Maturing a Two-Helix Binder Against a VOC Domain Protein

The target is a VOC domain-containing protein from Pseudomonadota. Every structure here is a computed model, and every verdict on binding is a prediction drawn from how that modelled interface scored; nothing was measured.

Target sequence: MALPGKIAALGDMMQLAFVPEDFDAAVKHWTQTMGVGPFFIIEGIHLDGMKYRGQPTQAVFDLALAYWGDIQIELIRPRDDHPSIYRGEYGSTGNGLHHVCILVDDIAEARRVCAEANAEVVIEGTFGTSEVIYVDAGAKNGCGGPGTLVEILQQAKDGPDLFGMIKAAGVGWDGSEPLRKLG

Starting binder: MDSKEFEKEVKINFLKWARSDLEKALKNGGNFDKKVAEYKEYIERYFPPEQKKEALKKFEKIVEELKKKYQ

In silico complex, binder last:
Amino acid sequence: MALPGKIAALGDMMQLAFVPEDFDAAVKHWTQTMGVGPFFIIEGIHLDGMKYRGQPTQAVFDLALAYWGDIQIELIRPRDDHPSIYRGEYGSTGNGLHHVCILVDDIAEARRVCAEANAEVVIEGTFGTSEVIYVDAGAKNGCGGPGTLVEILQQAKDGPDLFGMIKAAGVGWDGSEPLRKLG
Amino acid sequence: MDSKEFEKEVKINFLKWARSDLEKALKNGGNFDKKVAEYKEYIERYFPPEQKKEALKKFEKIVEELKKKYQ
């Protein structure tokens, strides 16, 4: 168990996320060399009320999700150059880790914990009834930036369980149809 | 795409991939009955409560269509 009242106590890390230099090559790497899949791609995502460092942004991106056991692998393909964590100072980490994700039931409590920890909220927005923030938890400690971002997601409570469906598709997957459209 | 349209597409695409997986089991000598049971459990687990009956009806229609095609 992580130390109570700290960011890691909000929940277990469940996602490794990347912004690969070559999205198609990354999908092939993960599905063929690593054997992780199938990936489900969601194209043209824009968060409602999306802000980057407090300023509205129109950034649009695609994401593809698959499960390596209990850990979700996320591959992101930015669609434009609007301000976001996929551009500028938080942009490409080469093919390395971009962020991790924690799921929470109460994002207001998560915001309070992050504020007490001096973790800057660099992205926030909503999608239906879900709400997300990304924090640069290491910024004030001299160890922030790309590769150290933490996504904190409060999932929608009234729709299909998307992550459960994706994880279930990975159980017993035979390698076929490695990239599947989901939305 | 707004969140309501996205949720609709997720449900449609889930059933599409269930059909594809079941069809492969029939073509390749896989365990069709086991996969049918698994997808019924997934619908019970992952669809909203008020939508499960409709989803199960659509799924059963897929199962019957595939049985007719490969008998």
């Amino acid at each position: 168990m992580a130390l109570p009242g700290k960011i890691a106590a909000l929940g277990d890390m469940m996602q490794l996320a990347f912004v690969p230099e070559d999205f198609d090559a990354a999908v092939k790497h993960w599905t063929q060399t690593m054997g992780v899949g199938p990936f489900f791609i969601i194209e043209g995502i824009h968060l409602d009320g999306m802000k980057y460092r407090g300023q509205p942004t129109q950034a649009v991106f695609d994401l593809a999700l698959a499960y390596w056991g209990d850990i979700q692998i996320e591959l992101i393909r930015p669609r434009d150059d609007h301000p976001s964590i996929y551009r500028g100072e938080y942009g490409s980490t080469g093919n390395g880790l971009h962020h991790v994700c924690i799921l929470v039931d109460d994002i207001a409590e998560a915001r309070r914990v992050c504020a007490e920890a001096n973790a800057e909220v660099v992205i926030e927005g909503t999608f239906g009834t879900s709400e997300v923030i990304y924090v640069d938890a290491g910024a004030k400690n001299g160890c922030g930036g790309p590769g150290t971002l933490v996504e904190i997601l409060q999932q929608a409570k009234d729709g299909p369980d998307l992550f459960g469906m994706i994880k279930a598709a990975g159980v017993g997957w035979d390698g076929s149809e490695p990239l599947r459209k989901l939305g | 795409m707004d969140s309501k349209e996205f949720e609709k597409e997720v449900k449609i695409n889930f059933l599409k991939w269930a059909r594809s997986d079941l069809e492969k089991a029939l073509k390749n000598g896989g365990n069709f009955d086991k996969k049918v049971a698994e997808y019924k459990e997934y619908i019970e687990r992952y669809f909203p409560p008020e939508q499960k009956k409709e989803a199960l009806k659509k799924f059963e229609k897929i199962v019957e269509e595939l049985k007719k095609k490969y008998q």

The starting minibinder laid two helices across the target. On helix 1, F6 sat among the target's I42, F127, L162 and G183, with S3 beside F127 and V10 against P160, L162 and L182. Further along, F14 met M165, W17 lay over F40, E177 and R180, and K24 paired with the acidic E177. E7 was less comfortable, resting on P160 but close to the like-charged D158. On helix 2, Y42 and Y46 covered A168, and Y46 also reached D161, G164 and M165. Each candidate below applied one pair of swaps to the current lead, the best design up to that point.

Candidate 1. My guess was that M1R/S3G weakened binding, and by a wide margin in the model. M1 had rested on the target's G183, and S3 on F127. R1 instead made a backbone-to-backbone hydrogen bond with G44, while G3 kept only a faint touch on F127 and G128. The binder also shifted, and E7 and V10 came away from P160. Glycine has no side chain to cover F127, which may be part of the loss. The starting design remained the lead.

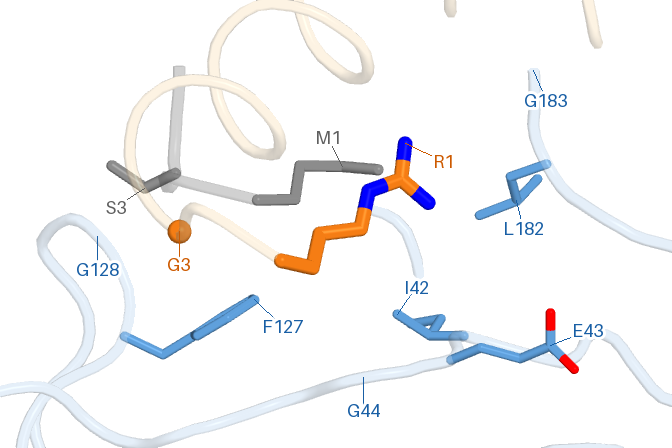
M1R and S3G near the target's I42, F127, L182 and G183, with the old side chains in gray, the new ones in orange and the target's residues in blue. In every panel, a dashed line is a polar contact in that particular model; the discussion ignores those that don't recur across predictions.

Candidate 2. The E7Y/W17Y variant's engagement with the target likely intensified, with a large predicted gain. E7 had been near the target's D158, acid facing acid; Y7 lay on G159, P160 and L162 instead. At position 17, the tryptophan's contacts with F40, E177 and R180 became a tyrosine's contacts with F40 and R180, plus a side-chain hydrogen bond to the backbone of K181. Removing a like-charge clash plausibly helped, but the two swaps were not separated. Both were carried into the new lead.

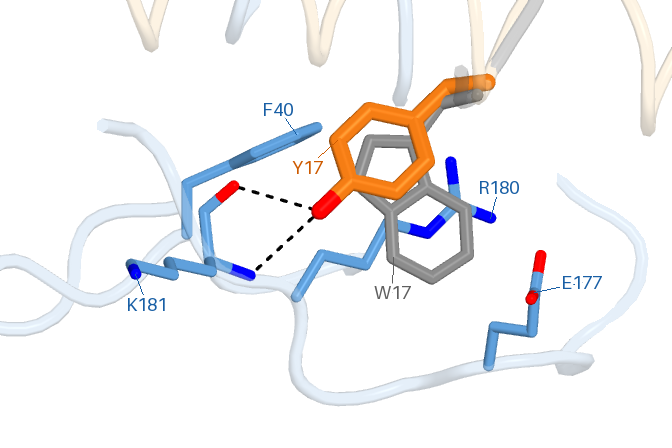
W17Y beside the target's F40, E177, R180 and K181.

Candidate 3. On the matter of F6Q/Y17E, predicted binding suffered badly. In the lead, F6 filled a mostly nonpolar patch of the target formed by I42, F127, L162, L182 and G183, and Y17 held F40, R180 and the backbone of K181. The model could not place this variant reliably, so its new contacts cannot be read. A polar amide is a poor match for the greasy surroundings of position 6, which may account for some of the drop. The lead stood.

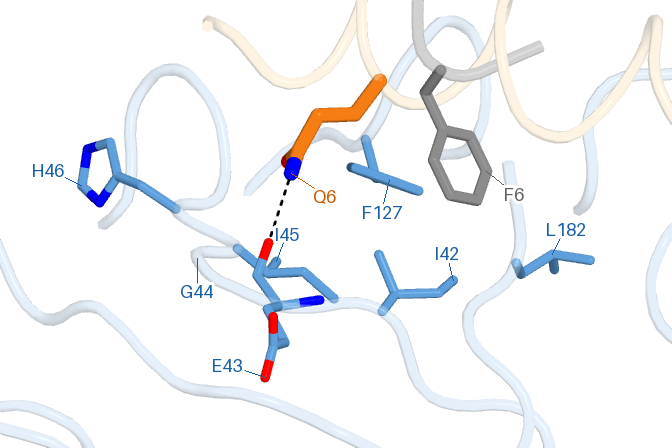
F6Q near the target's I42, F127 and L182.

Candidate 4. Swapped into the current lead, the S3Q/Y46N change impaired predicted binding to the target severely. Q3 still covered F127 and added G128. N46 kept the backbone-to-backbone hydrogen bond with D161, which does not depend on the side chain, and stayed against G164 and M165, but its side chain no longer lay on D161. V10 slipped from P160 to M165. Asparagine is smaller than tyrosine and not aromatic, a possible cause, though these modest contact changes hardly explain so large a fall. The lead was unchanged.

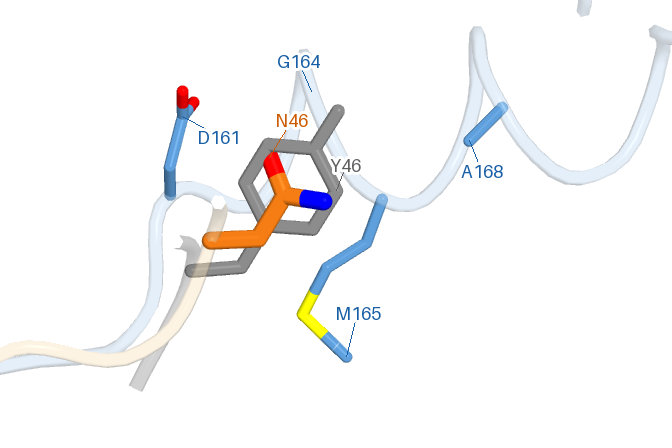
Y46N beside the target's D161, G164, M165 and A168.

Candidate 5. Tried Y17K/Y46F; binding to the target dropped, per model, by a plain amount. K17 formed a salt bridge with the target's E177 but sat close to the like-charged R180, and it gave up F40 and the backbone of K181. F46 kept its neighbors and also touched A168. Elsewhere, Y7 and V10 came off P160, and K24 lost its salt bridge with D174. The positive charge next to R180 may have offset what K17 gained from E177. Neither swap was kept.

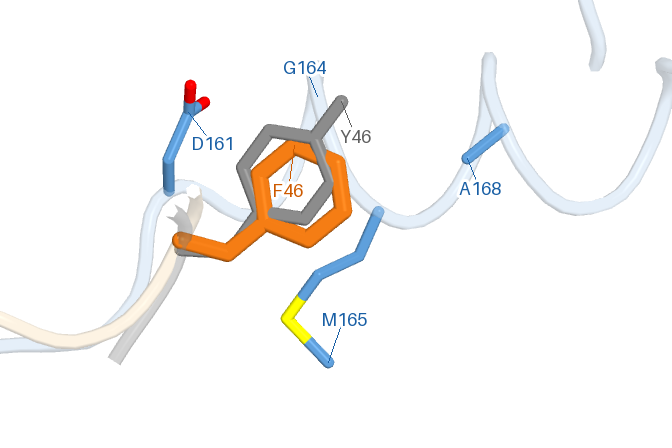
Y46F beside the target's D161, G164, M165 and A168.

Candidate 6. My guess was that S3I/K24R strengthened binding, a plain gain in the model. S3 had only a small polar side chain to set against the target's F127; I3 covered both F127 and G128. K24 had paired with D174 and hydrogen-bonded to S176. R24 kept both and added a salt bridge with E177, while still lying near the like-charged R180. A larger nonpolar side chain at 3 and a second acidic partner at 24 both make sense, but the pair was tested together. The new lead carried I3, Y7, Y17 and R24.

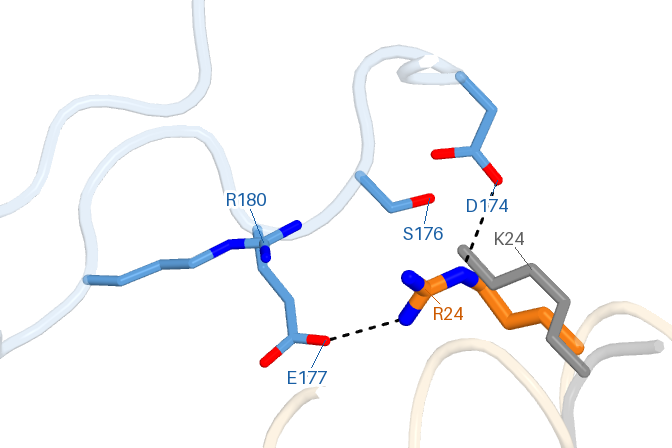
K24R among the target's D174, S176, E177 and R180.

Candidate 7. The F6D/S20A variant's engagement with the target likely faded, and the predicted loss was large. F6 had sat among I42, F127, L162, L182 and G183, whereas S20 made only slight contact with E177. No trustworthy placement came out of the model, so the new contacts stay unknown. An acidic side chain would be expected to fare poorly among those nonpolar residues, making position 6 the likelier source of trouble, although the pairing does not prove it. The lead held.

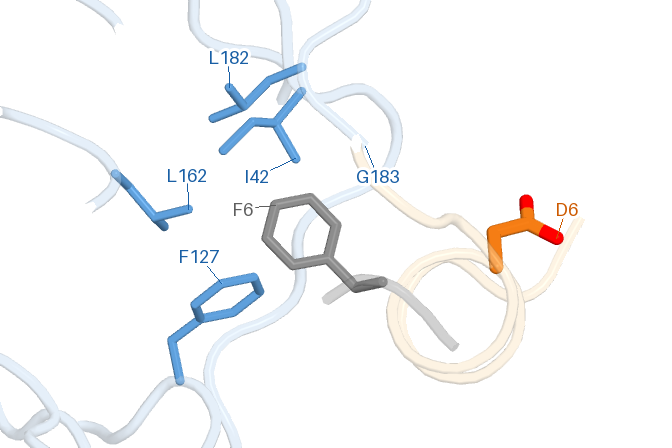
F6D laid onto the earlier design's pose, near the target's I42, F127, L162, L182 and G183.

Candidate 8. On the matter of F14S/Y42F, predicted binding suffered heavily. F14 had lain against the target's M165, and S14 scarcely reached it. F42 kept A168 and picked up M165 as well. Elsewhere, V10 lost P160 and Y17 lost E177. Serine is too small and polar to replace phenylalanine against a methionine, which may explain much of the fall, since position 42 lost no listed contact. The lead stayed in place.

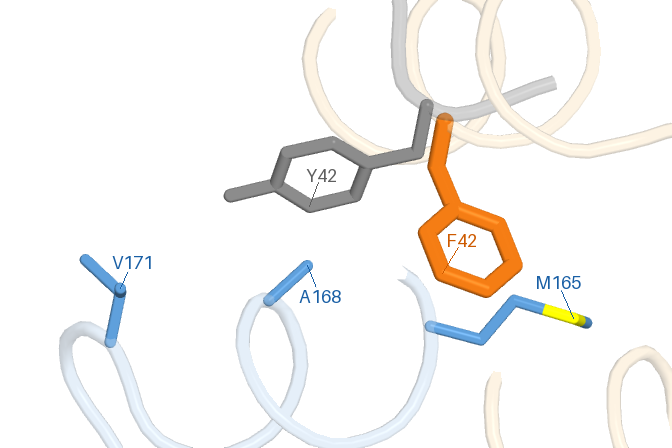
Y42F near the target's M165, A168 and V171.

Candidate 9. Swapped into the current lead, the I3S/Y17W change impaired predicted binding to the target by a wide margin. S3 kept F127 but lost G128. W17 held F40 and gained L182, yet gave up E177, R180 and the hydrogen bond to the backbone of K181. M1 also left F127, and V10 left P160. Both swaps restored residues from the starting design, and the loss may reflect less nonpolar cover at 3, the missing hydrogen bond at 17, or both. The lead kept I3 and Y17.

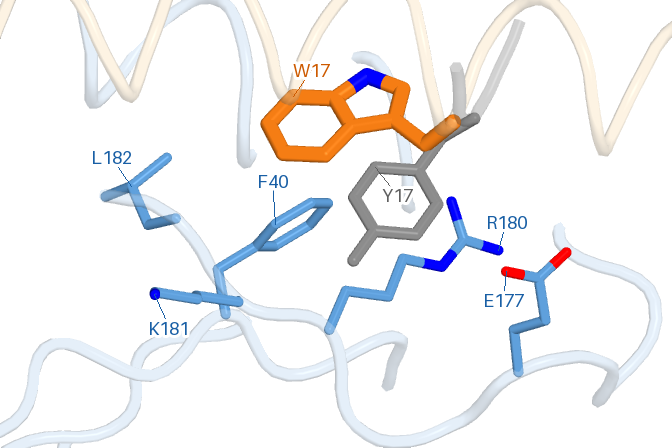
Y17W beside the target's F40, E177, R180, K181 and L182.

Candidate 10. Tried I3V/F14Y; binding to the target dropped, per model, by a plain amount. V3 still touched F127 and G128, and Y14 still touched M165, so the swapped positions do not show why. The visible losses lay nearby: F6 came off L182, E9 off G183 and V10 off P160. Valine is slightly smaller than isoleucine and tyrosine adds a polar hydroxyl, but nothing here says which mattered. The lead was unchanged.

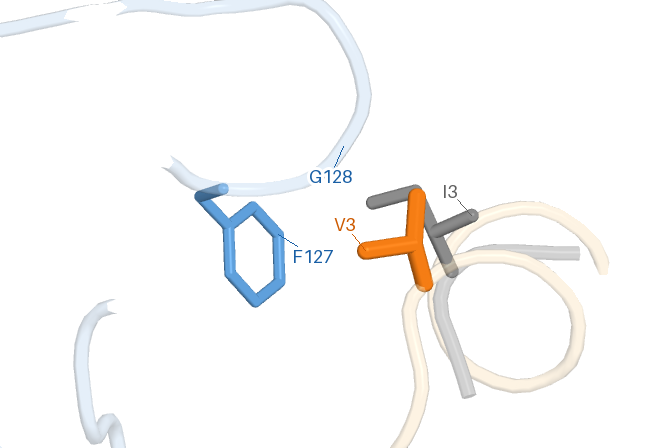
I3V beside the target's F127 and G128.

Candidate 11. My guess was that F6V/R24Q weakened binding, with a large predicted loss. V6 kept I42 and F127 but no longer reached L162, L182 or G183. Q24, without a charge, gave up the salt bridges with D174 and E177 and was left with a faint touch on D174. M1 moved from F127 to G183. Valine's smaller size and glutamine's neutrality each offer a reason, and the two cannot be pulled apart. The lead held.

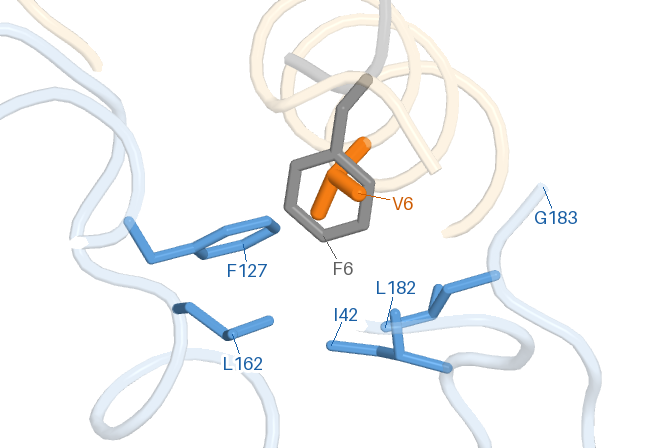
F6V near the target's I42, F127, L162, L182 and G183.

Candidate 12. The Y7L/Y46F variant's engagement with the target likely remained steady. L7 stayed on P160 but lost G159. F46 kept every contact of Y46, including the backbone-to-backbone hydrogen bond with D161. M1 gained I42, while V10 traded P160 for M165. Both new side chains are nonpolar and sizeable, which may be why little changed. With no predicted gain, neither swap was adopted.

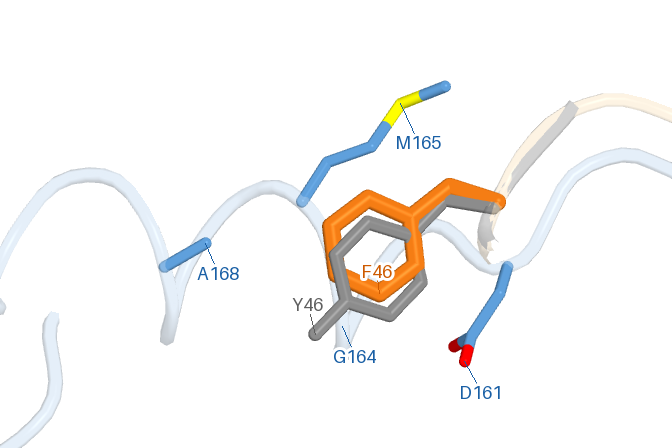
Y46F beside the target's D161, G164, M165 and A168 in the Y7L/Y46F candidate.

Candidate 13. On the matter of F6V/F14Y, predicted binding suffered greatly. V6 again kept I42 and F127 while losing L162, L182 and G183, and Y14 again stayed on M165. Y7 gained a side-chain hydrogen bond to the backbone of D158, but Y17 let go of E177. The smaller side chain at 6 is a plausible cause, though Y14 shares the doubt. The lead was not replaced.

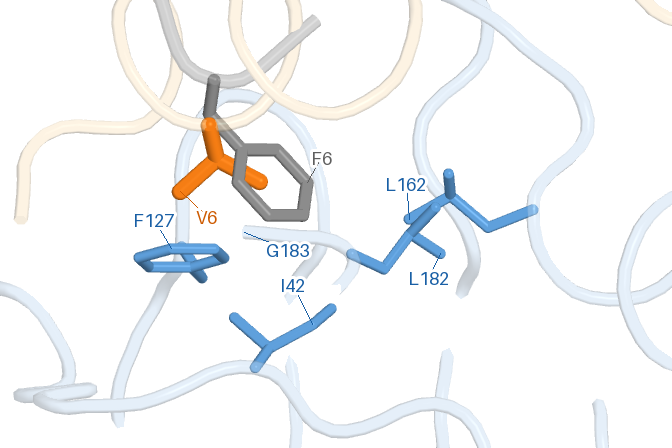
F6V near the target's I42, F127, L162, L182 and G183 in the F6V/F14Y candidate.

Candidate 14. Swapped into the current lead, the V10D/Y46F change impaired predicted binding to the target severely. V10 had rested on P160, L162 and L182. The model gave no dependable placement for this variant, so no new contacts can be described. Y46F had come through almost neutral alongside Y7L, so suspicion falls on D10, a charged side chain facing nonpolar residues. The lead stood.

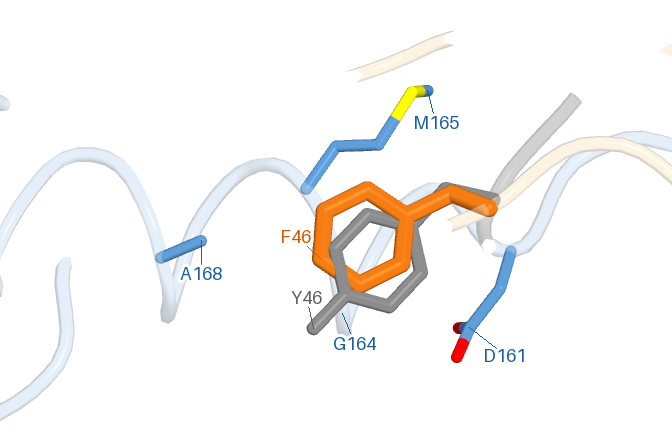
Y46F beside the target's D161, G164, M165 and A168 in the V10D/Y46F candidate.

Candidate 15. Tried Y42S/Y46N; binding to the target held steady, per model. S42 made only slight contact with M165 and A168. N46 lost A168 but gained a side-chain hydrogen bond to the backbone of G164, and its own backbone still bonded to D161. D21 formed a salt bridge with R180, while V10 lost P160 and Y17 lost F40. The new polar contacts may have balanced the lost nonpolar ones. The lead was kept.

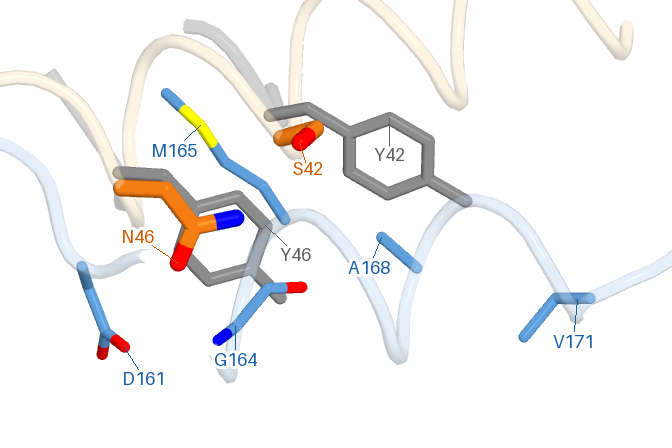
Y46N and Y42S near the target's D161, G164, M165, A168 and V171.

Candidate 16. My guess was that F14V/Y46R weakened binding, by a wide margin in the model. F14 had covered M165, and Y46 had spanned D161, G164, M165 and A168. The variant could not be placed with any certainty, so its contacts offer no explanation. Valine's smaller size at 14 is one possible factor, and the charge at 46 is another. The lead did not change.

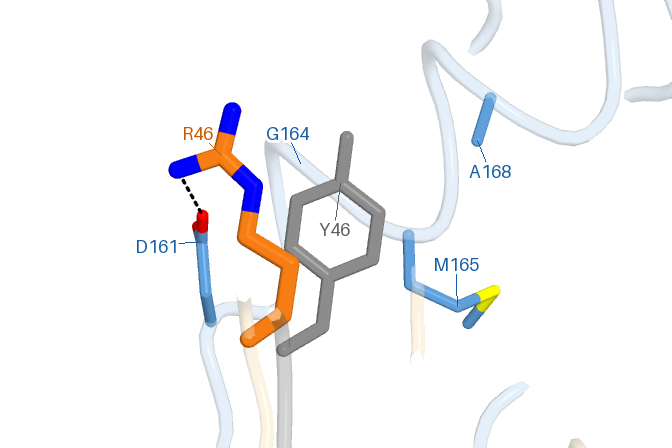
Y46R beside the target's D161, G164, M165 and A168.

Candidate 17. The F6L/F14Y variant's engagement with the target likely faded, a plain predicted loss. L6 held I42 and F127 but not L162, L182 or G183, and Y14 kept M165. Y17 lost F40, though Y7 gained a hydrogen bond to the backbone of D158. Leucine is nonpolar but lacks phenylalanine's aromatic ring, which may matter here. The lead remained.

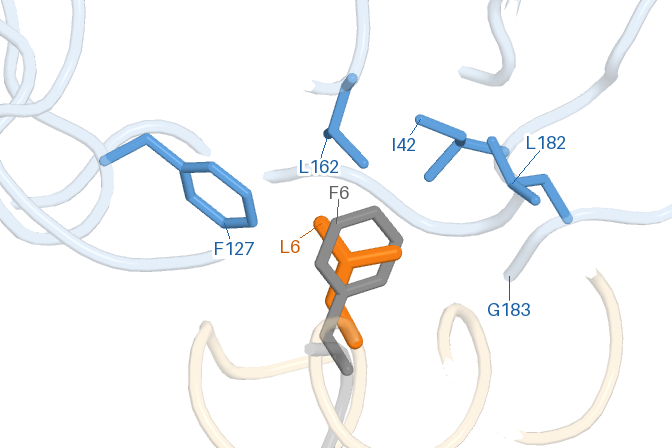
F6L near the target's I42, F127, L162, L182 and G183.

Candidate 18. On the matter of M1F/F14M, predicted binding suffered badly. F1 spread over I42, G44, I45 and F127, where M1 had touched only F127. M14 left M165 for F40, and Y17 lost E177. The extra contacts at position 1 did not rescue the design, and the loss of M165 cover is a possible but unproven reason. The lead stayed as it was.

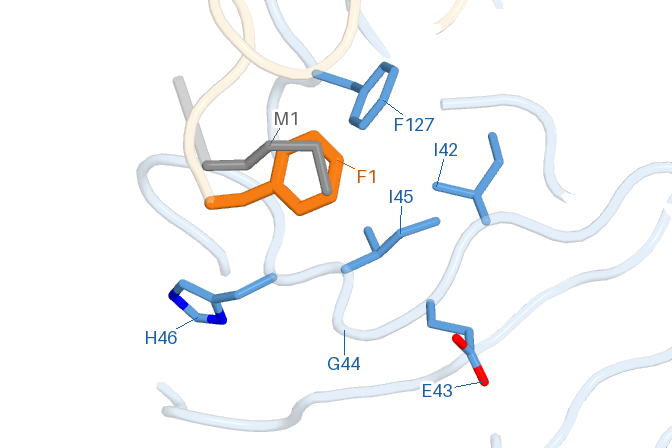
M1F near the target's I42, G44, I45 and F127.

The best design overall was therefore the lead set by candidate 6, carrying S3I, E7Y, W17Y and K24R, and predicted to bind far better than the start.

Final binder: MDIKEFYKEVKINFLKYARSDLERALKNGGNFDKKVAEYKEYIERYFPPEQKKEALKKFEKIVEELKKKYQ

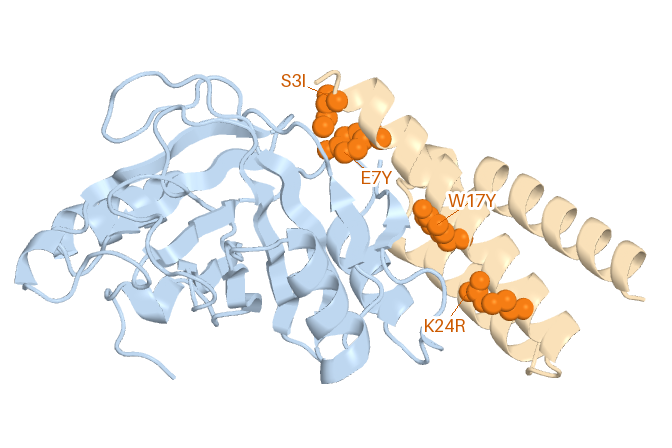
The whole final complex, with the target in pale blue, the binder in pale orange and the side chains that differ from the start as orange spheres.

What this target wants, as far as the predictions go, is a nonpolar helix 1 with charge kept to its far end. Position 6 favored phenylalanine against I42, F127, L162, L182 and G183; glutamine, aspartate, valine and leucine all came in designs that fell, though always with a partner swap. Position 10 favored valine, and an acid there looked harmful. Position 3 favored isoleucine over F127 and G128, and position 14 favored phenylalanine on M165, since every design that changed it did worse.

Position 17 favored tyrosine, which can touch F40 and R180 and hydrogen-bond to the backbone of K181; the glutamate, lysine and tryptophan designs all lost ground. Position 24 favored arginine, facing D174 and E177, and a neutral side chain there looked risky. Position 7 seemed content with tyrosine or leucine on P160, away from the acid that once sat near D158. Position 46 tolerated phenylalanine and, in one pairing, asparagine, while arginine remains in doubt. The predictions advise against polar or charged side chains at 6 and 10, and against shrinking 6 or 14. Because the swaps came in pairs, most of these lessons are leanings rather than proofs.